The target is a histidine kinase, possibly a single domain of it.

Target sequence: MKFRLLAAATVLTVISSTASADFSGTASITSDYDYRGFAQSAEGFALQGSVDYAHDNGFYASVWGSSLDWGKAYDADIEVDLVVGFSKDIGDSGISWDVGYIGYLYPGLSSVNFGELYGGFSFGDFGVKLSYANDFAGVGDSAWYIDAGYTHEWESGWSVLVYGGYSFGDAFSYRDGLLFGNTDFFNYGTGLGYTFKQLYVEAKIVGTNLSGPFEIDSGVFANDLRAVFTATLSIP

Starting minibinder sequence: MSERERRIRDLLERLKDEVRANGGDLDTPRAKELAEQARAVLAESDDPDDDDARLAVAGFEEGNPIFFYLFLYRFV

Predicted complex (target, then binder):
């Protein structure tokens, strides 16, 4: 089973472990840290890394981090994500389930820290997940996120990915439609990957359906159609 | 609530109303004037009770509607 939650911004990313209890990690450079269609490093380089633990009983835990660029006014230069969860196969059905919790931490601007409870299923190369935050980004209101994705890797080392997500709930319909008068939005991504030994490289196109005054074309929290390039080194 | 806090809330509510009245446009003369007035009041103190208001005004000044509304919502 691939363990697909190493990069909290990456839909359905799970790293597989075959050891009974084992640590692993990743180190990445990306041209833009994309979170549900929003640029978290202002369309600039971000350094990312993780330390991951997986147990044969299905328990997993992870610490992931990324540099950020939210502009000069916001004292948030790093995001730290803490993940715990369980994942198991359902008999021989080819289906597995996953439930967990992720805490998003922003040292320097901890008032926007929040957490999400999530649950999902995987069927071969396809996955679906539902996430719930009771206090999204510290605003005092809840948010839901549902996402689905497909990732296929050939023996050649080439892979393809496609995914989408939908954000909805009270946090997106703030008092009197304060946040854009828009309650919901979609994000998406598609691209190609190549794996050679411990190195994985990826080129993808990402974006949202946000438009008009809510569209941000460049820089901090850019949410239009963009290309993202990432190189990841896996450390066993 | 202090008189400074009351003034900041009033200015930010008017800024919000101006932006909404213009379809979300952060780049109107009236909105810029209100933001300048709010920045001036915010400059009178380093009180941490004003932090969300400072971040909302910063979001407006940077032309970032997401941060403007996010921190405005937290403040008001």
């Amino acid at each position: 089973m691939k363990f697909r939650l190493l990069a909290a911004a990456t839909v359905l990313t799970v790293i597989s472990s075959t050891a009974s209890a084992d640590f692993s990690g990743t180190a990445s450079i990306t041209s833009d840290y994309d979170y549900r269609g929003f640029a978290q490093s202002a369309e600039g380089f971000a350094l990312q890394g993780s330390v991951d633990y997986a147990h044969d009983n299905g328990f997993y835990a992870s610490v992931w981090g990324s540099s950020l660029d939210w502009g000069k006014a916001y004292d948030a230069d790093i995001e730290v994500d803490l993940v715990v969860g369980f994942s198991k196969d359902i008999g021989d059905s080819g289906i597995s389930w996953d439930v967990g919790y992720i805490g998003y931490l922003y040292p320097g601007l901890s008032s926007v820290n929040f957490g999400e409870l999530y649950g999902g299923f995987s069927f071969g190369d396809f996955g679906v997940k539902l996430s719930y935050a009771n206090d999204f980004a510290g605003v005092g209101d809840s948010a839901w996120y549902i996402d689905a994705g497909y990732t296929h890797e050939w023996e050649s080392g080439w892979s393809v990915l496609v995914y989408g997500g939908y954000s909805f709930g009270d946090a997106f319909s703030y008092r009197d439609g304060l946040l854009f008068g828009n309650t919901d939005f979609f994000n998406y991504g598609t691209g190609l990957g190549y794996t050679f030994k411990q190195l994985y490289v990826e080129a993808k196109i990402v974006g949202t359906n946000l438009s008009g005054p809510f569209e941000i074309d460049s820089g901090v929290f850019a949410n239009d159609l963009r290309a993202v390039f990432t190189a990841t080194l896996s450390i066993p | 609530m202090s008189e400074r806090e009351r003034r900041i809330r009033d200015l930010l509510e008017r800024l919000k109303d101006e932006v909404r009245a213009n379809g979300g446009d952060l780049d109107t003369p009236r909105a810029k004037e209100l933001a300048e007035q709010a920045r001036a009041v915010l400059a009178e103190s380093d009180d941490p009770d004003d932090d969300d208001a400072r971040l909302a005004v910063a979001g407006f000044e940077e032309g970032n509607p997401i941060f403007f509304y996010l921190f405005l919502y937290r403040f008001v």

The structures and effects here are all computed predictions, unconfirmed by experiment.

The first mutant makes the binder edits N64Y and Y73W. N64, in the loop before helix 4, hydrogen-bonds to the backbone of target V220. Y73, on helix 4, lies against target V139, D141, Y174 and R175 and hydrogen-bonds to D141. Think of this pair as a large downgrade to predicted binding. The mutant cannot be placed reliably, perhaps because one or both larger rings lack room. The starting design remains the incumbent, the best so far and the base for the next edits.

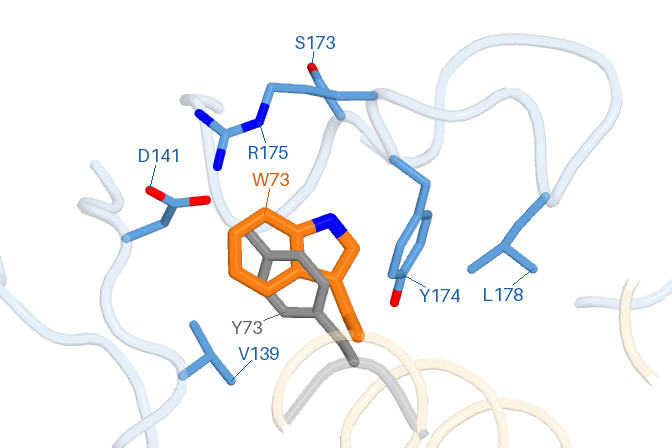
Y73W, with the old side chain in gray, the new one in orange, and target residues including V139, D141, Y174 and R175 in blue. Each close-up shows one of several predicted models, with close polar atoms joined by dashes; some don't hold up in repeat predictions, and the text doesn't count them.

Next come R20H and R74L. Binder R20, on helix 1, grazes target D176, while R74, on helix 4, hydrogen-bonds to target S111 and G138 and rests against V139. Owing to these edits, the modelled complex weakens sharply. No dependable binding mode emerges. Leucine's side chain cannot donate hydrogen bonds, which is a plausible cause, though R20H may contribute.

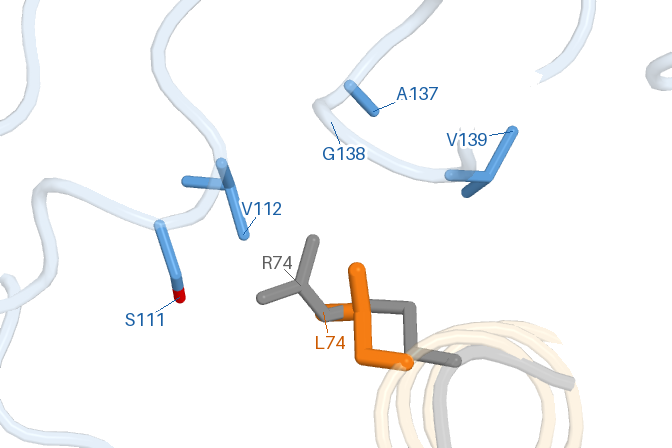
R74L beside target S111, G138 and V139.

Another mutant combines K16F and G59R. Binder K16, on helix 1, leans on target L178, and G59, on helix 3, makes a backbone hydrogen bond with target Y74. The predicted effect on binding, judged against the incumbent, is a large reduction. The binder's position becomes uncertain. Glycine may permit a close backbone approach that arginine obstructs, but neither edit is tested alone.

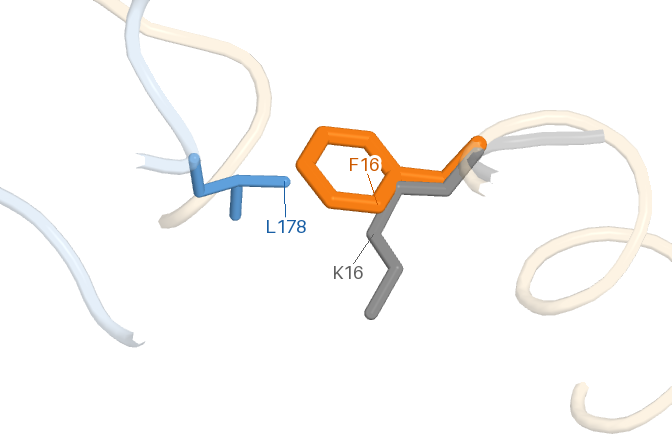
K16F near target L178, with the mutant laid onto the earlier design's pose.

K16Y and Y73A alter the binder lysine that touches target L178 and the tyrosine that meets target V139, D141, Y174 and R175. Their effect on predicted binding is favorable, and this mutant becomes the incumbent. Y16 keeps the L178 contact and adds a hydrogen bond to the backbone of target R175, while binder A73 retains packing only with target Y174. Binder R20 gains a salt bridge to target D176, although binder N64 and Y69 let go of target V220 and F180, respectively. A firmer hold by helix 1 may outweigh these losses.

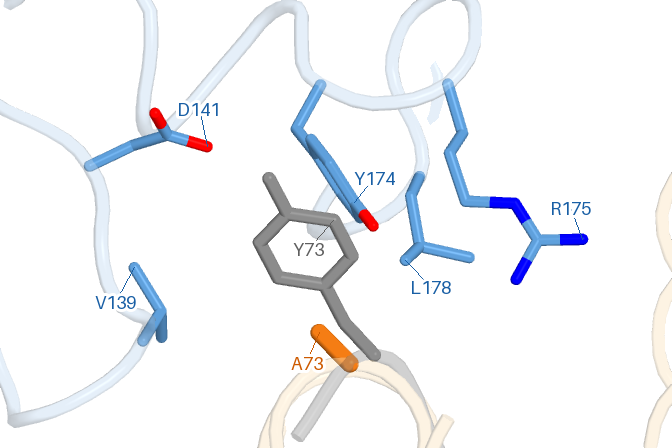
Y73A among target V139, D141, Y174 and R175.

G23S changes a binder loop glycine that skims target P213, and its partner L55R changes a helix 3 leucine that meets target Y74 through packing and a backbone hydrogen bond. Think of the pair as a downgrade to expected binding. R55 keeps both interactions and reaches target L109, and binder L72 picks up target Y174, so the contacts do not explain the decline. Charge beside a nonpolar patch, or lost loop flexibility, could be the cost.

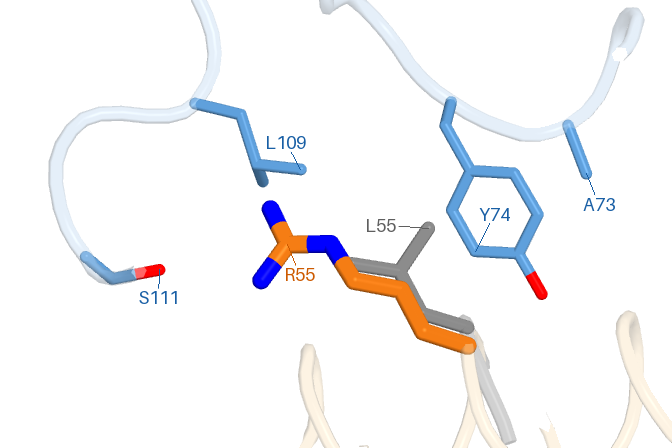
L55R beside target Y74 and L109.

P65K and R74K both fall on helix 4. Binder P65 rests on target F214 and I216, while R74 hydrogen-bonds to the backbones of target S111 and G138 and to the S111 side chain. Owing to these edits, the complex is predicted to strengthen greatly, and both are carried forward. K65 hydrogen-bonds to the backbone of target P213. K74 keeps the backbone bonds and lies against target G138 and V139, and binder E62 now engages target K72 and A73. Flexible lysines may suit the backbone carbonyls of these loops, though the credit cannot be divided.

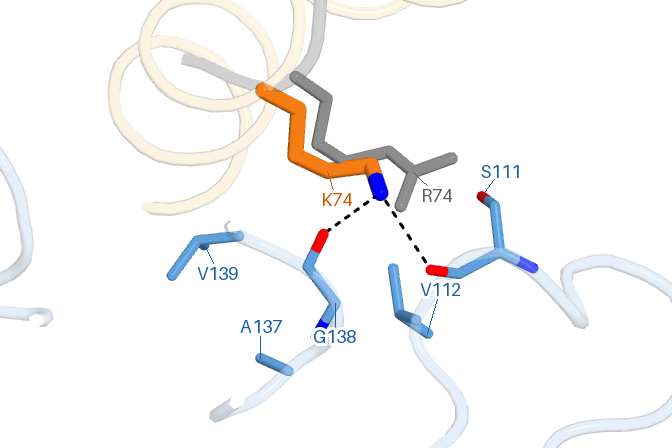
R74K with target S111, G138 and V139.

The next mutant carries E13N and D17Y on helix 1. Binder E13 only brushes target Y174 and R175, whereas D17 forms a salt bridge with R175. Judged against the incumbent, the computed effect on binding is a steep reduction. No trustworthy arrangement is found. Removing both acids probably leaves target R175 without a countercharge nearby.

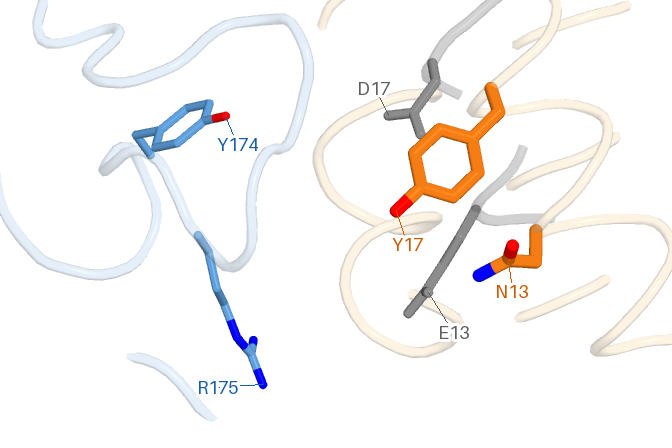
E13N and D17Y facing target Y174 and R175.

F67M and A73K return to helix 4. Binder F67 sits among target W70, Y74, L109 and F221, and binder A73 hardly reaches target V139 and L178. The modelled effect on binding is favorable, making this the new incumbent. M67 preserves the aromatic contacts. K73 lies along target V139 and A171, forms a salt bridge with D141, and hydrogen-bonds to the backbones of D170 and S173. A slender, positive side chain appears well matched to this acidic site, although methionine may also help.

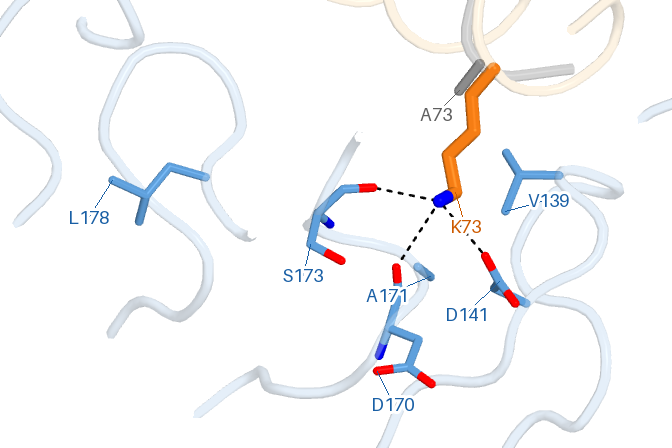
A73K among target V139, D141, D170, A171 and S173.

E13K and L72H affect the rim of the interface, where both binder residues lightly touch target Y174 and E13 also grazes target R175. Think of these edits as a major downgrade to predicted binding. K13 has no lasting contact with the target, and H72 remains marginal. Such small contact changes explain little. Reversing a charge near R175 may cause repulsion, or histidine may disturb the binder's own packing.

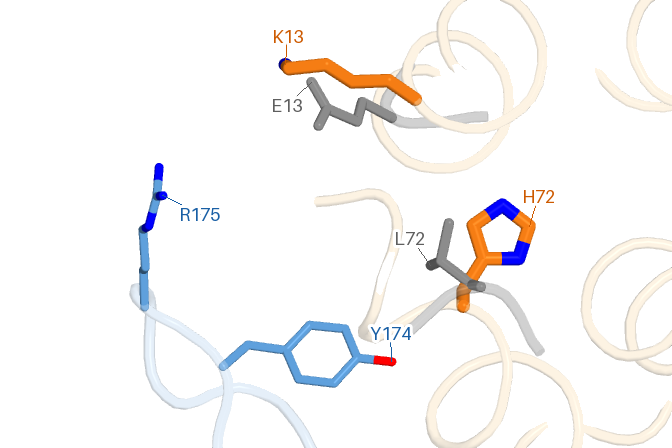
E13K and L72H near target Y174 and R175.

L55Y comes with I66V. Binder L55 holds target Y74, and I66, on helix 4, nestles against target F38, I216 and F221. With these edits, the complex is expected to stay about as strong as before, and the incumbent is kept. Y55 maintains the Y74 interactions and adds target L109, while V66 trades target I216 for F180. Both sites seem to accept these largely nonpolar replacements, unless opposing effects cancel.

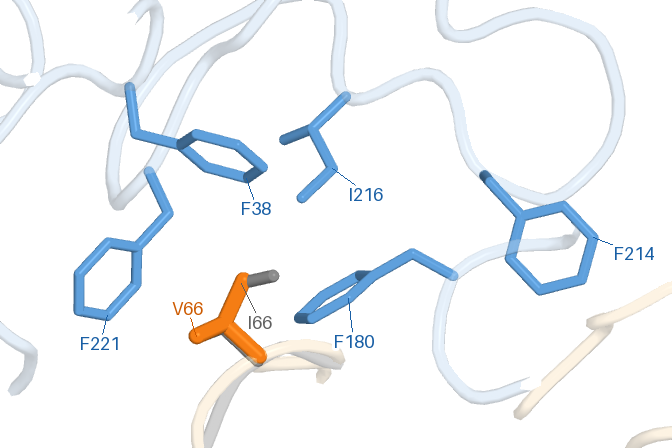
I66V among target F38, F180, I216 and F221.

E62M and F71E follow. Binder E62, on helix 3, lies against target K72 and A73 and hydrogen-bonds to their backbone. F71, on helix 4, covers target Y74, L109 and V112. Relative to the incumbent, the effect on predicted binding is a large reduction. The mutant finds no convincing placement. Methionine gives up the side-chain hydrogen bonds and glutamate brings charge to a hydrophobic patch, so either could be responsible.

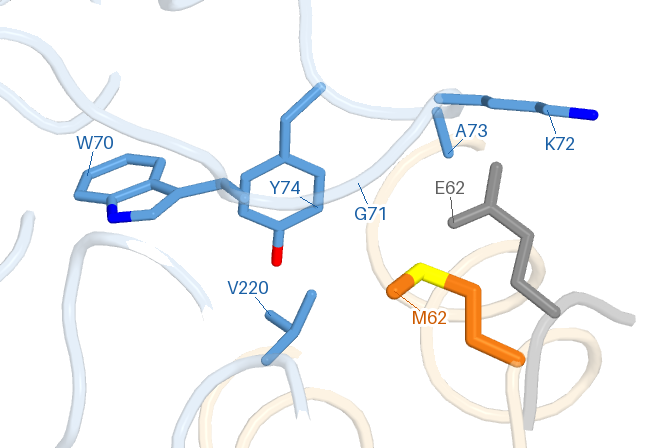
E62M beside target G71, K72, A73 and Y74.

A58R and E62K lie a turn apart on helix 3. Binder A58 just reaches target A73 and Y74, and E62 grips the backbone of target K72 and A73. The computed effect on binding is detrimental. R58 settles against target A73, but K62 merely grazes it and the hydrogen bonds disappear. This stretch of backbone probably needs an acceptor, which lysine's side chain cannot supply.

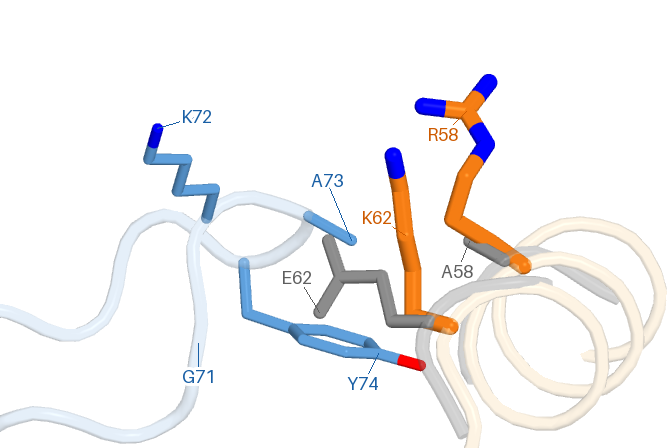
E62K and A58R alongside target K72, A73 and Y74.

R20I is paired with K74N. Binder R20 forms a salt bridge with target D176 while sitting near the like-charged R175, and K74 bonds to the backbones of target S111 and G138. Owing to these edits, the predicted complex weakens. I20 rests on target P213 and F214 instead, and N74 only skims target G138, V139 and G140. Asparagine is likely too short to span the two loops, and the lost salt bridge may add to the cost.

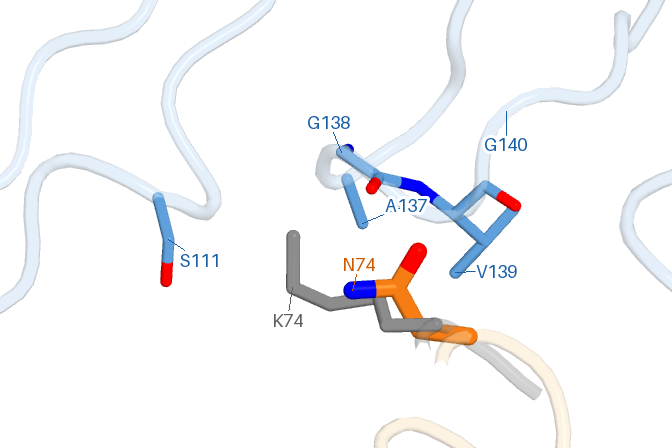
K74N near target S111, G138, V139 and G140.

V19A alters a helix 1 residue with no consistent target contact, and the accompanying I66W alters the isoleucine seated against target F38, I216 and F221. Compared with the incumbent, the expected effect on binding is a severe reduction. The binder shifts, and W66 meets target F38, F172 and F185, while binder N64 loses a hydrogen bond to the backbone of target W70. Since valine appears tolerated at position 66, tryptophan may simply be too large, though V19A could also loosen the fold.

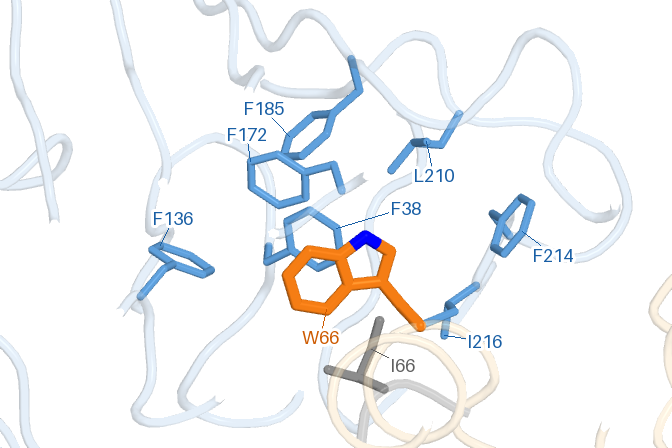
I66W among target F38, F172, F185 and I216.

E62D shortens the binder glutamate bonded to target K72 and A73, and L70K replaces a helix 4 leucine resting on target V139. Their joint effect on modelled binding is strongly detrimental. D62 touches target A73 without hydrogen bonding. K70 keeps V139 and bonds to the backbone of target A137, but binder F71 comes away from target Y74 and L109. Aspartate may lack the necessary reach, and lysine may unsettle the neighboring hydrophobic packing.

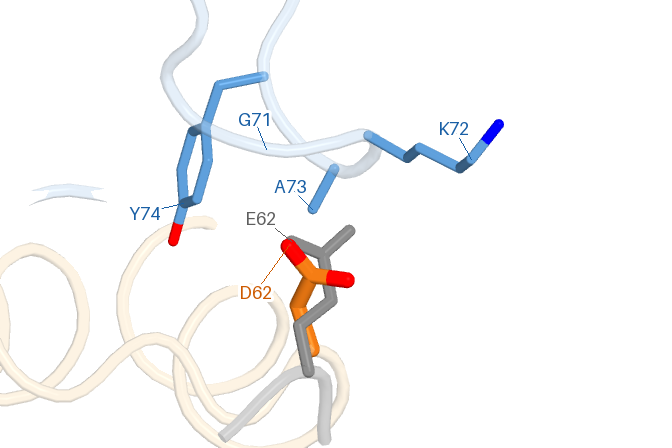
E62D beside target K72 and A73.

G23Y and Y69Q change the binder loop glycine near target P213 and a helix 4 tyrosine lying on target L179. Think of this combination as a large downgrade to predicted binding. Y23 makes no stable contact, while Q69 meets target Y174 and hydrogen-bonds to the backbones of F180 and G181. The binder moves, breaking its D17 salt bridge to target R175 and its E62 hydrogen bond to target K72. The new bonds apparently fail to repay those losses.

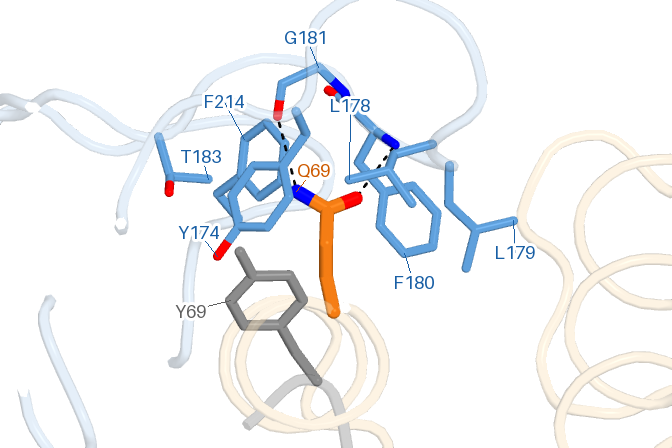
Y69Q among target Y174, L179, F180 and G181.

The best design overall carries K16Y, P65K, F67M, Y73K (by way of alanine) and R74K, and is predicted to bind far better than the start.

Final sequence: MSERERRIRDLLERLYDEVRANGGDLDTPRAKELAEQARAVLAESDDPDDDDARLAVAGFEEGNKIMFYLFLKKFV

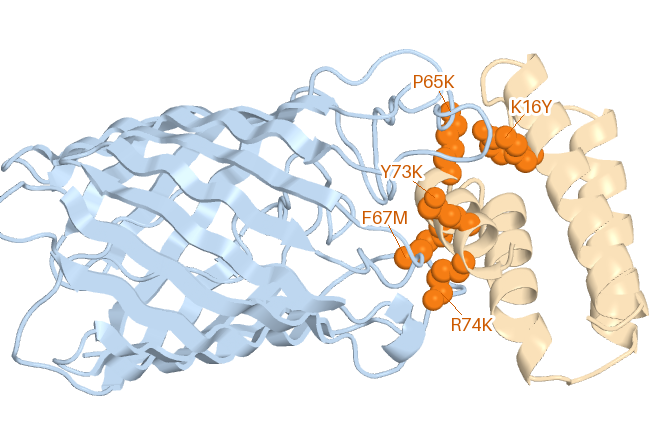
The whole final complex, with the target in pale blue, the binder in pale orange, and side chains that differ from the start as orange spheres.

The predictions favor a hydrophobic face on binder helix 4, surrounded by polar side chains that reach the target's loops. On that face, I66 meets target F38, I216 and F221, M67 meets target W70, Y74 and F221, and F71 covers target Y74, L109 and V112. Binder Y69 and L70 extend it over target L179 and V139. At the ends of the helix, lysines are favored: position 65 for the backbone of target P213, 73 for the acidic site around target D141, and 74 for the backbones of target S111 and G138.

On helix 3, the favored design keeps L55 and G59 against target Y74, with a full-length glutamate at 62 for the adjoining backbone. On helix 1, it uses tyrosine at 16 against target Y174 and R175, and pairs binder D17 and R20 with target R175 and D176.

Because edits come in pairs, lessons about single positions remain inferences. With that caveat, the predictions argue against tryptophan at 66 or 73, a bulky residue at 59, charge at 55, 70 or 71, and removing the helix 1 acids. They also disfavor side chains at 62 or 74 that cannot make the backbone hydrogen bonds, and new contacts that come at the price of established ones.